The target is a bacterial metalloregulator, a transcription factor of the ArsR/SmtB family.

Target sequence: METITLHHSAPQAVSLLKAMANERRLLILCYLLEGELSVGTMSDRLELSQSALSQHLAWLRRDGLVATRKESQTVFYRLRSQEVKSMIQLLQQMYC

Starting minibinder sequence: GPSRKERLRRRVLDAAEEARARVLEVAAERGDPESAARKLHEIDQNAEVLLEDIDNVEEDDSESLDFIEELIEIGQEEVERIIEQ

In silico complex, binder last:
Amino acid sequence: METITLHHSAPQAVSLLKAMANERRLLILCYLLEGELSVGTMSDRLELSQSALSQHLAWLRRDGLVATRKESQTVFYRLRSQEVKSMIQLLQQMYC
Amino acid sequence: GPSRKERLRRRVLDAAEEARARVLEVAAERGDPESAARKLHEIDQNAEVLLEDIDNVEEDDSESLDFIEELIEIGQEEVERIIEQ
């Protein structure tokens, strides 16, 4: 019998799931599977203003789903880790 | 009395209503209705994101509600820039 406990990781997992519980945030994460994207590029693809998009990105960054890299005056976003990538890939396989 | 989520929802809705009125006032002064339409859409999108986040957070998740309050304040500063464009 394998008993899997989440008591060490449960708050982190819950935080991640809560951040993902938004259709637009899931789409953002899916676009980032292929690599880094700037706010401008994501704004065009999602048909969201950059200010509305930045609110979604702030949530994702707070909960450790994405990281940033600044190049001159442009901010690029990427998925934070391989664990995040794997989870998004699983969701994509199951529901897309 | 109203819950914290109800107060935050009302705050977002009231701010959006006030911002829309200011956009229309500025548009009347400048004679620029196409710019006003874009600004109104952006104001509504900002409010929509905040309202979704409020609805999806539990009433007892004070850390997330604190974060949403921060986002509301940042959003109000963004709206000021939008109006002045």
């Amino acid at each position: 019998m394998e008993t899997i406990t989440l008591h060490h990781s449960a708050p982190q997992a819950v935080s991640l799931l809560k951040a993902m519980a938004n259709e637009r945030r899931l789409l953002i994460l899916c676009y980032l599977l292929e690599g880094e994207l700037s706010v401008g590029t994501m704004s065009d693809r999602l048909e969201l203003s950059q200010s509305a998009l930045s609110q979604h990105l702030a949530w994702l960054r707070r909960d450790g789903l994405v990281a940033t890299r600044k190049e001159s005056q442009t901010v690029f976003y990427r998925l934070r880790s391989q664990e995040v990538k794997s989870m998004i890939q699983l969701l994509q396989q199951m529901y897309c | 009395g109203p819950s914290r989520k109800e107060r935050l929802r009302r705050r977002v809705l009231d701010a959006a209503e006030e911002a829309r009125a200011r956009v229309l006032e500025v548009a009347a002064e400048r004679g620029d209705p196409e710019s006003a339409a874009r600004k109104l859409h952006e104001i509504d999108q900002n409010a929509e994101v905040l309202l979704e986040d409020i609805d999806n957070v539990e009433e007892d998740d004070s850390e997330s509600l604190d974060f949403i309050e921060e986002l509301i304040e940042i959003g109000q500063e963004e709206v000021e820039r939008i109006i002045e464009q």

All structures and changes in binding described here are computed predictions, not measurements.

The first design makes the replacement Glu48→Trp in the binder's second helix, where the glutamate only grazes the target's Arg24. The change is predicted to be neutral, and the starting design remains the baseline. The tryptophan finds no lasting contact, so its large ring probably adds little at this edge of the interface.

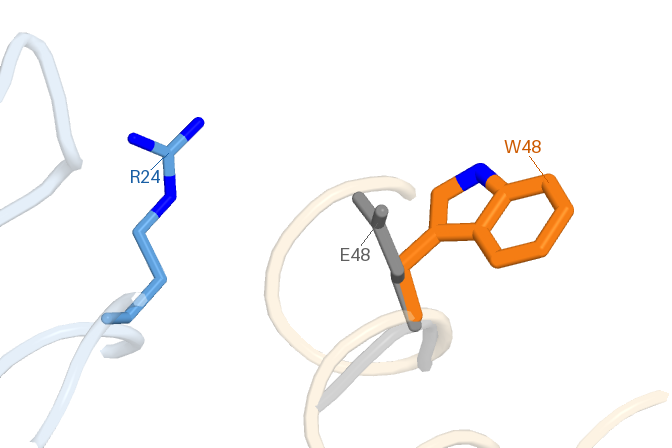
Glu48→Trp near the target's Arg24, with the old side chain in gray, the new one in orange and target residues in blue. Each close-up shows one of several predicted models, with close polar atoms joined by dashes; the text goes by what most predictions agree on, which may be fewer bonds.

Glu48→Asp + Val49→Gln changes the same position and its neighbor, a valine resting against the target's Gln55 and His56. The pair is predicted to diminish binding sharply, and no reliable complex emerges. Losing the valine's compact nonpolar surface is a plausible cause, though neither replacement is tested alone.

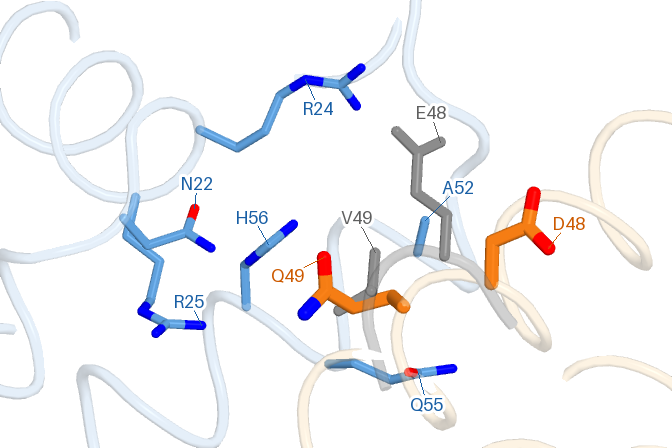
Glu48→Asp + Val49→Gln beside the target's Asn22, Arg24, Arg25, Ala52, Gln55 and His56.

In the binder's third helix, Phe67→Tyr alters a ring lying against the target's Ala58, Trp59 and Arg62. This is computed to be unfavorable. The binder's placement becomes uncertain, but the added hydroxyl may be hard to accommodate in a largely nonpolar contact.

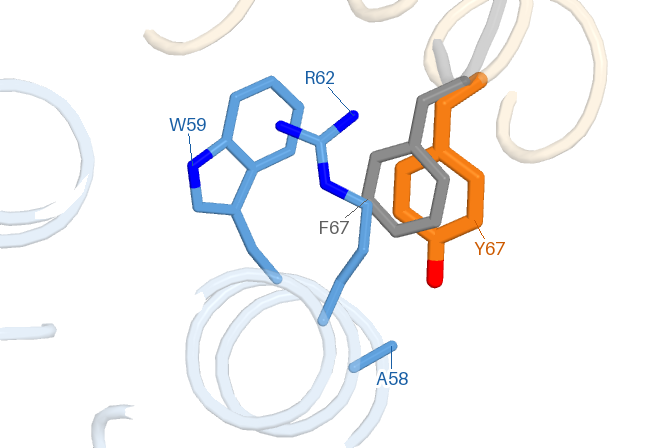
Phe67→Tyr beside the target's Ala58, Trp59 and Arg62.

Glu42→Lys + Glu52→Phe replaces two binder acids: Glu42 touches the target's Ser49 and hydrogen-bonds to Ser51, while Glu52 brushes its Asn22. Together they are predicted to be severely damaging. With no dependable model of the complex the blame cannot be divided, although removing negative charge may suit this arginine-bearing surface poorly.

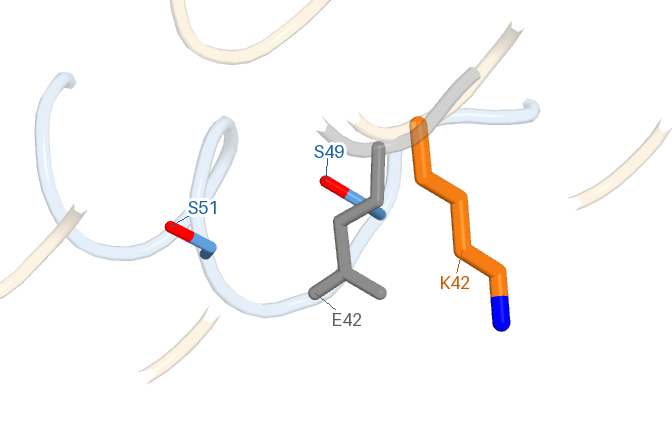
Glu42→Lys, one replacement of the pair, beside the target's Ser49 and Ser51.

Gln45→Glu changes a second-helix residue that hydrogen-bonds to the backbone of the target's Glu47 and Ser49 and leans on Leu48. The design is predicted to bind more tightly and becomes the baseline. Glu45 nestles against Leu48 and Ala52 and hydrogen-bonds to both the backbone and side chain of Ser49. A carboxylate with glutamine's reach probably makes a better acceptor for this target loop.

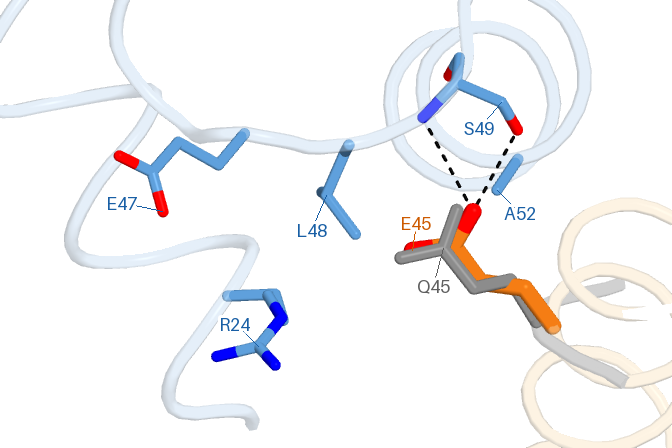
Gln45→Glu among the target's Arg24, Glu47, Leu48, Ser49 and Ala52.

Ser64→Glu lengthens a third-helix residue that, in this baseline, hydrogen-bonds to the target's Arg62. The replacement is predicted to be deleterious. Glu64 forms a salt bridge with Arg62 and touches Trp59, but binder Glu42 and Asn46 lose hydrogen bonds to the target's Ser51 and Ala52, respectively. The long side chain may shift the binder's seating.

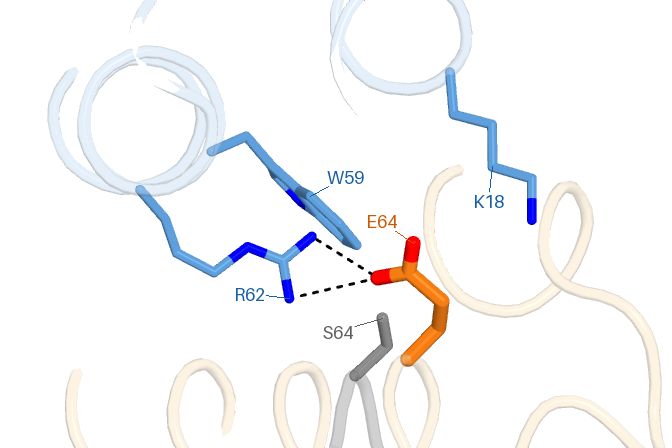
Ser64→Glu near the target's Lys18, Trp59 and Arg62.

Ser64→Gly removes that side chain and its bond to the target's Arg62. Binding is predicted to be much weaker, with no trustworthy docking arrangement. Besides offering no polar side chain, glycine may loosen the binder's helix.

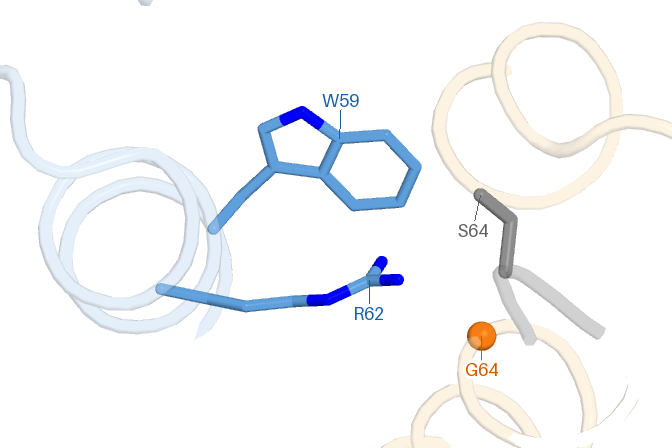
Ser64→Gly near the target's Trp59 and Arg62.

Glu45→Asp shortens the acid that engages the target's Leu48, Ser49 and Ala52. This is predicted to diminish binding. Asp45 still touches and hydrogen-bonds to Ser49 but gives up the backbone bond and the packing on Leu48 and Ala52, although binder Val49 now meets Ala52. Charge without sufficient reach appears not to be enough.

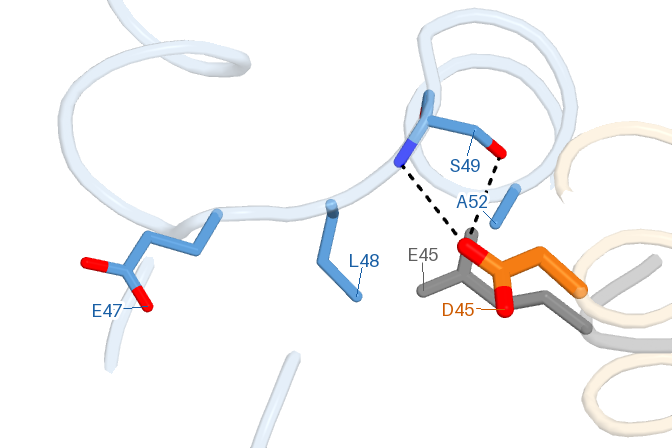
Glu45→Asp beside the target's Glu47, Leu48, Ser49 and Ala52.

Glu42→Arg reverses the charge next to the target's Ser49 and Ser51, both contacted by the glutamate. The computed effect is unfavorable. Arginine settles on no target residue, and binder Asn46 loses its bond to the backbone of Ala52. This site seems to prefer a hydrogen-bond acceptor, consistent with the earlier design containing lysine here.

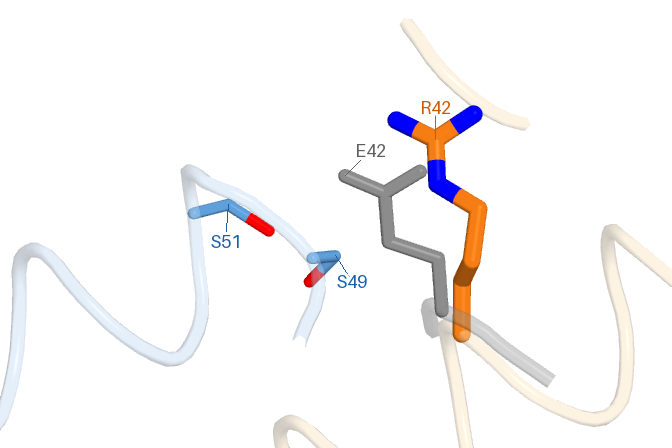
Glu42→Arg beside the target's Ser49 and Ser51.

Ser64→Asp + Glu78→Gln changes both ends of the third helix's contact surface, where the serine bonds to the target's Arg62 and the glutamate rests on Ser51. The combination is predicted to boost binding and is carried forward as the baseline. Asp64 makes salt bridges with the target's Lys18 and Arg62 and touches Trp59, while Gln78 stays on Ser51. A short acid may fit here better than glutamate, but the gain could come from either replacement.

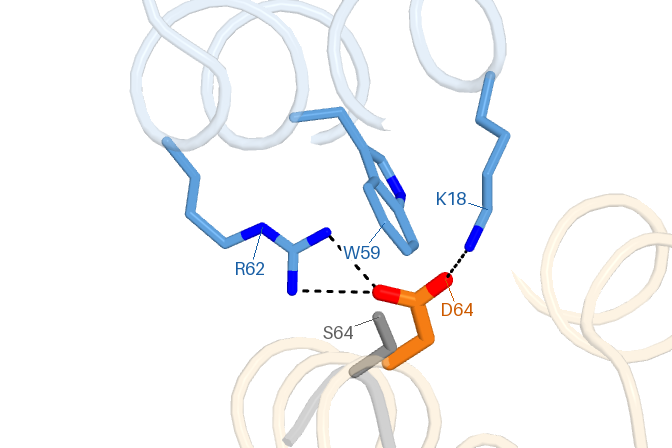
Ser64→Asp, one replacement of the pair, near the target's Lys18, Trp59 and Arg62.

Leu71→Phe enlarges a third-helix side chain that sits against the target's Trp59. The design is predicted to bind more weakly. The phenyl ring lies on Gln55 and Ala58 instead, suggesting that it cannot reproduce leucine's fit beside the tryptophan.

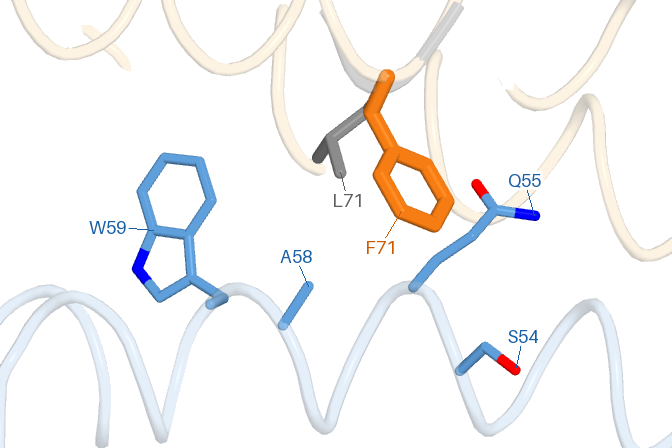
Leu71→Phe beside the target's Ser54, Gln55, Ala58 and Trp59.

In Asn46→Asp + Glu63→Asp, the binder's asparagine has been hydrogen-bonding to the target's Ser51 and the backbone of Ala52, while the glutamate skims Arg62. The pair is predicted to be deleterious. Both aspartates keep their predecessors' contacts, which leaves the result unexplained. Partly burying a charge at position 46 is one possible cost.

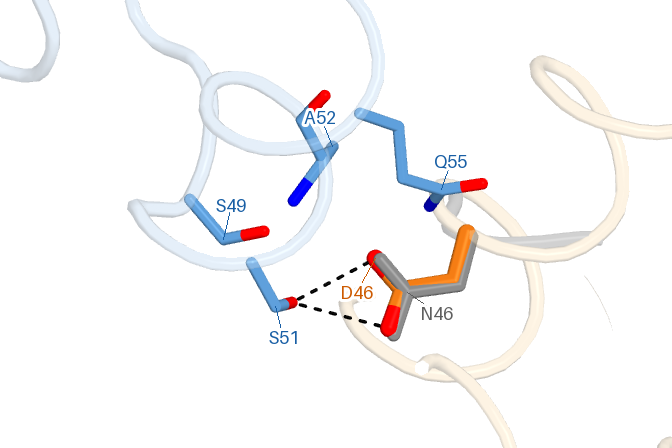
Asn46→Asp, one replacement of the pair, near the target's Ser49, Ser51, Ala52 and Gln55.

Asp53→Leu replaces a second-helix acid that forms a salt bridge with the target's Arg25 and both touches and hydrogen-bonds to Trp59. It is computed to be highly unfavorable. Leucine keeps only the packing on Trp59. Despite new contacts elsewhere, binder Asn46 loses its hydrogen bonds and binder Asp61 its salt bridge with the target's Lys18. A purely nonpolar residue may leave nearby polar groups, such as Arg25, without a partner.

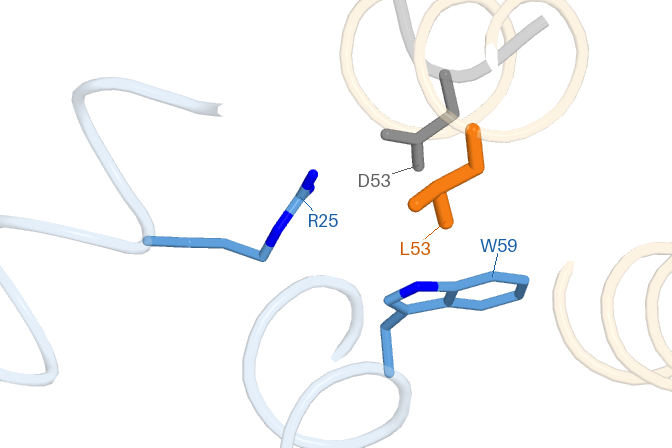
Asp53→Leu beside the target's Arg25 and Trp59.

Asn46→Ile exchanges the binder residue bonded to the target's Ser51 and Ala52 for a branched hydrocarbon. The replacement is predicted to be advantageous and joins the baseline. Ile46 packs against Ser51, while binder Gln78 gains hydrogen bonds to the Ser51 backbone and to Gln55, and the backbone of binder Leu71 also bonds to Gln55. The asparagine's bonds are evidently dispensable, perhaps because nonpolar packing lets the third helix settle more favorably.

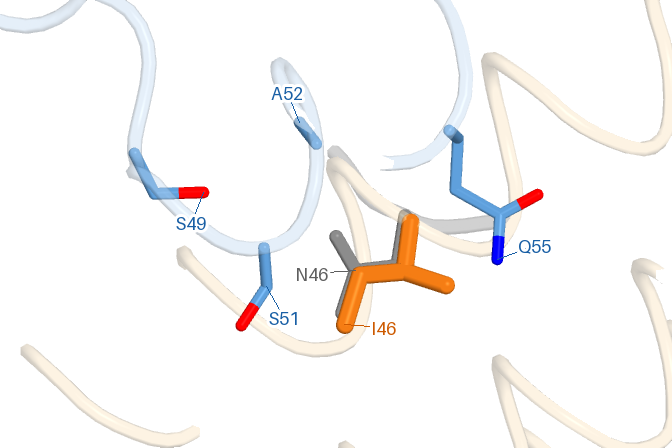
Asn46→Ile near the target's Ser49, Ser51, Ala52 and Gln55.

Glu45→Asn puts a short, neutral amide in place of the acid holding the target's Leu48, Ser49 and Ala52. A large drop in binding is predicted. Asn45 makes only glancing contact with Ser49 and Ala52, and binder Glu42 loses its bond to Ser51. Taken with glutamine and aspartate, this suggests that both length and negative charge matter here.

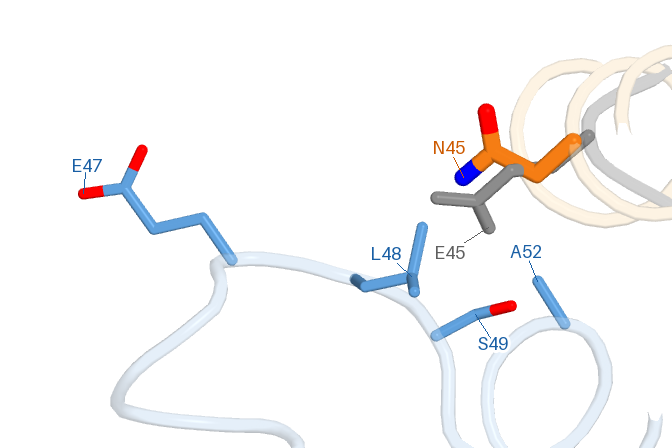
Glu45→Asn beside the target's Glu47, Leu48, Ser49 and Ala52.

Asp53→Arg reverses the charge of the binder residue paired with the target's Arg25 and Trp59. The change is predicted to be beneficial and is kept. Arg53 lies against Trp59, despite the like charge of the target's Arg62 nearby. Binder Glu52 takes over the salt bridge with Arg25 and also touches Trp59, and binder Asn56 meets the target's Lys18, which loses its salt bridges to Asp61 and Asp64. Asp64 also leaves Trp59. Arginine may succeed where leucine does not because its flat, charged tip suits an aromatic ring and Arg25 finds a new partner.

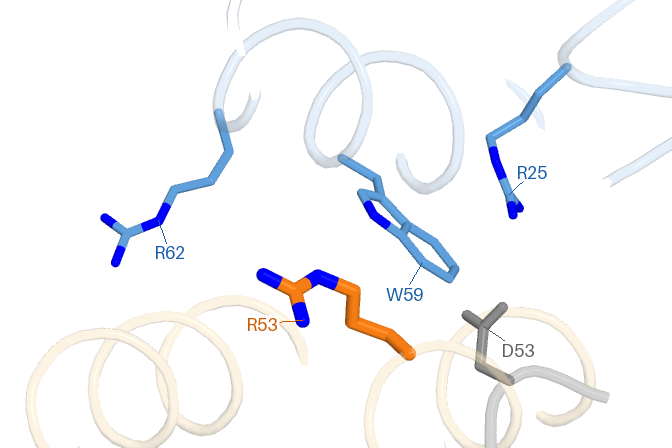
Asp53→Arg among the target's Arg25, Trp59 and Arg62.

This design is the best overall, carrying Gln45→Glu + Asn46→Ile + Asp53→Arg + Ser64→Asp + Glu78→Gln. Its interface is modelled with confidence, and it is predicted to bind far more tightly than the starting design.

Final minibinder sequence: GPSRKERLRRRVLDAAEEARARVLEVAAERGDPESAARKLHEIDEIAEVLLERIDNVEEDDSEDLDFIEELIEIGQEQVERIIEQ

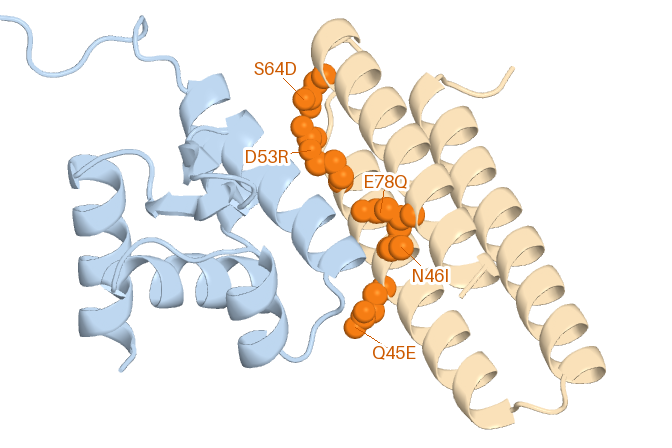
The final complex, with the target in pale blue, the binder in pale orange and side chains that differ from the start as orange spheres.

Around the target's Leu48 to Ala52, the predictions favor a full-length acid at binder position 45, where glutamate grips Ser49 and, in the final complex, pairs with Arg24. They also favor keeping Glu42 and placing nonpolar isoleucine at 46, with Gln78 supplying hydrogen bonds to the target's Ser51 and Gln55.

Along the target's helix from Gln55 to Arg62, they favor arginine at binder position 53 against Trp59, with Phe67 and Leu71 left unchanged. Binder Val49 and Leu50 also pack on this helix, though neither is varied alone. Binder acids meet the surrounding positive charges: Glu52 pairs with Arg25, Glu58 with Lys18 and Asp64 with Arg62, although Asp64 is favored only in combination with Gln78.

The predictions argue against shorter side chains at binder position 45, positive charge at 42, leucine at 53, glycine or glutamate at 64, tyrosine at 67 and phenylalanine at 71, and tryptophan at 48 offers no computed gain. Overall, they favor side chains whose length and shape fit the site over simply adding bulk or salt bridges.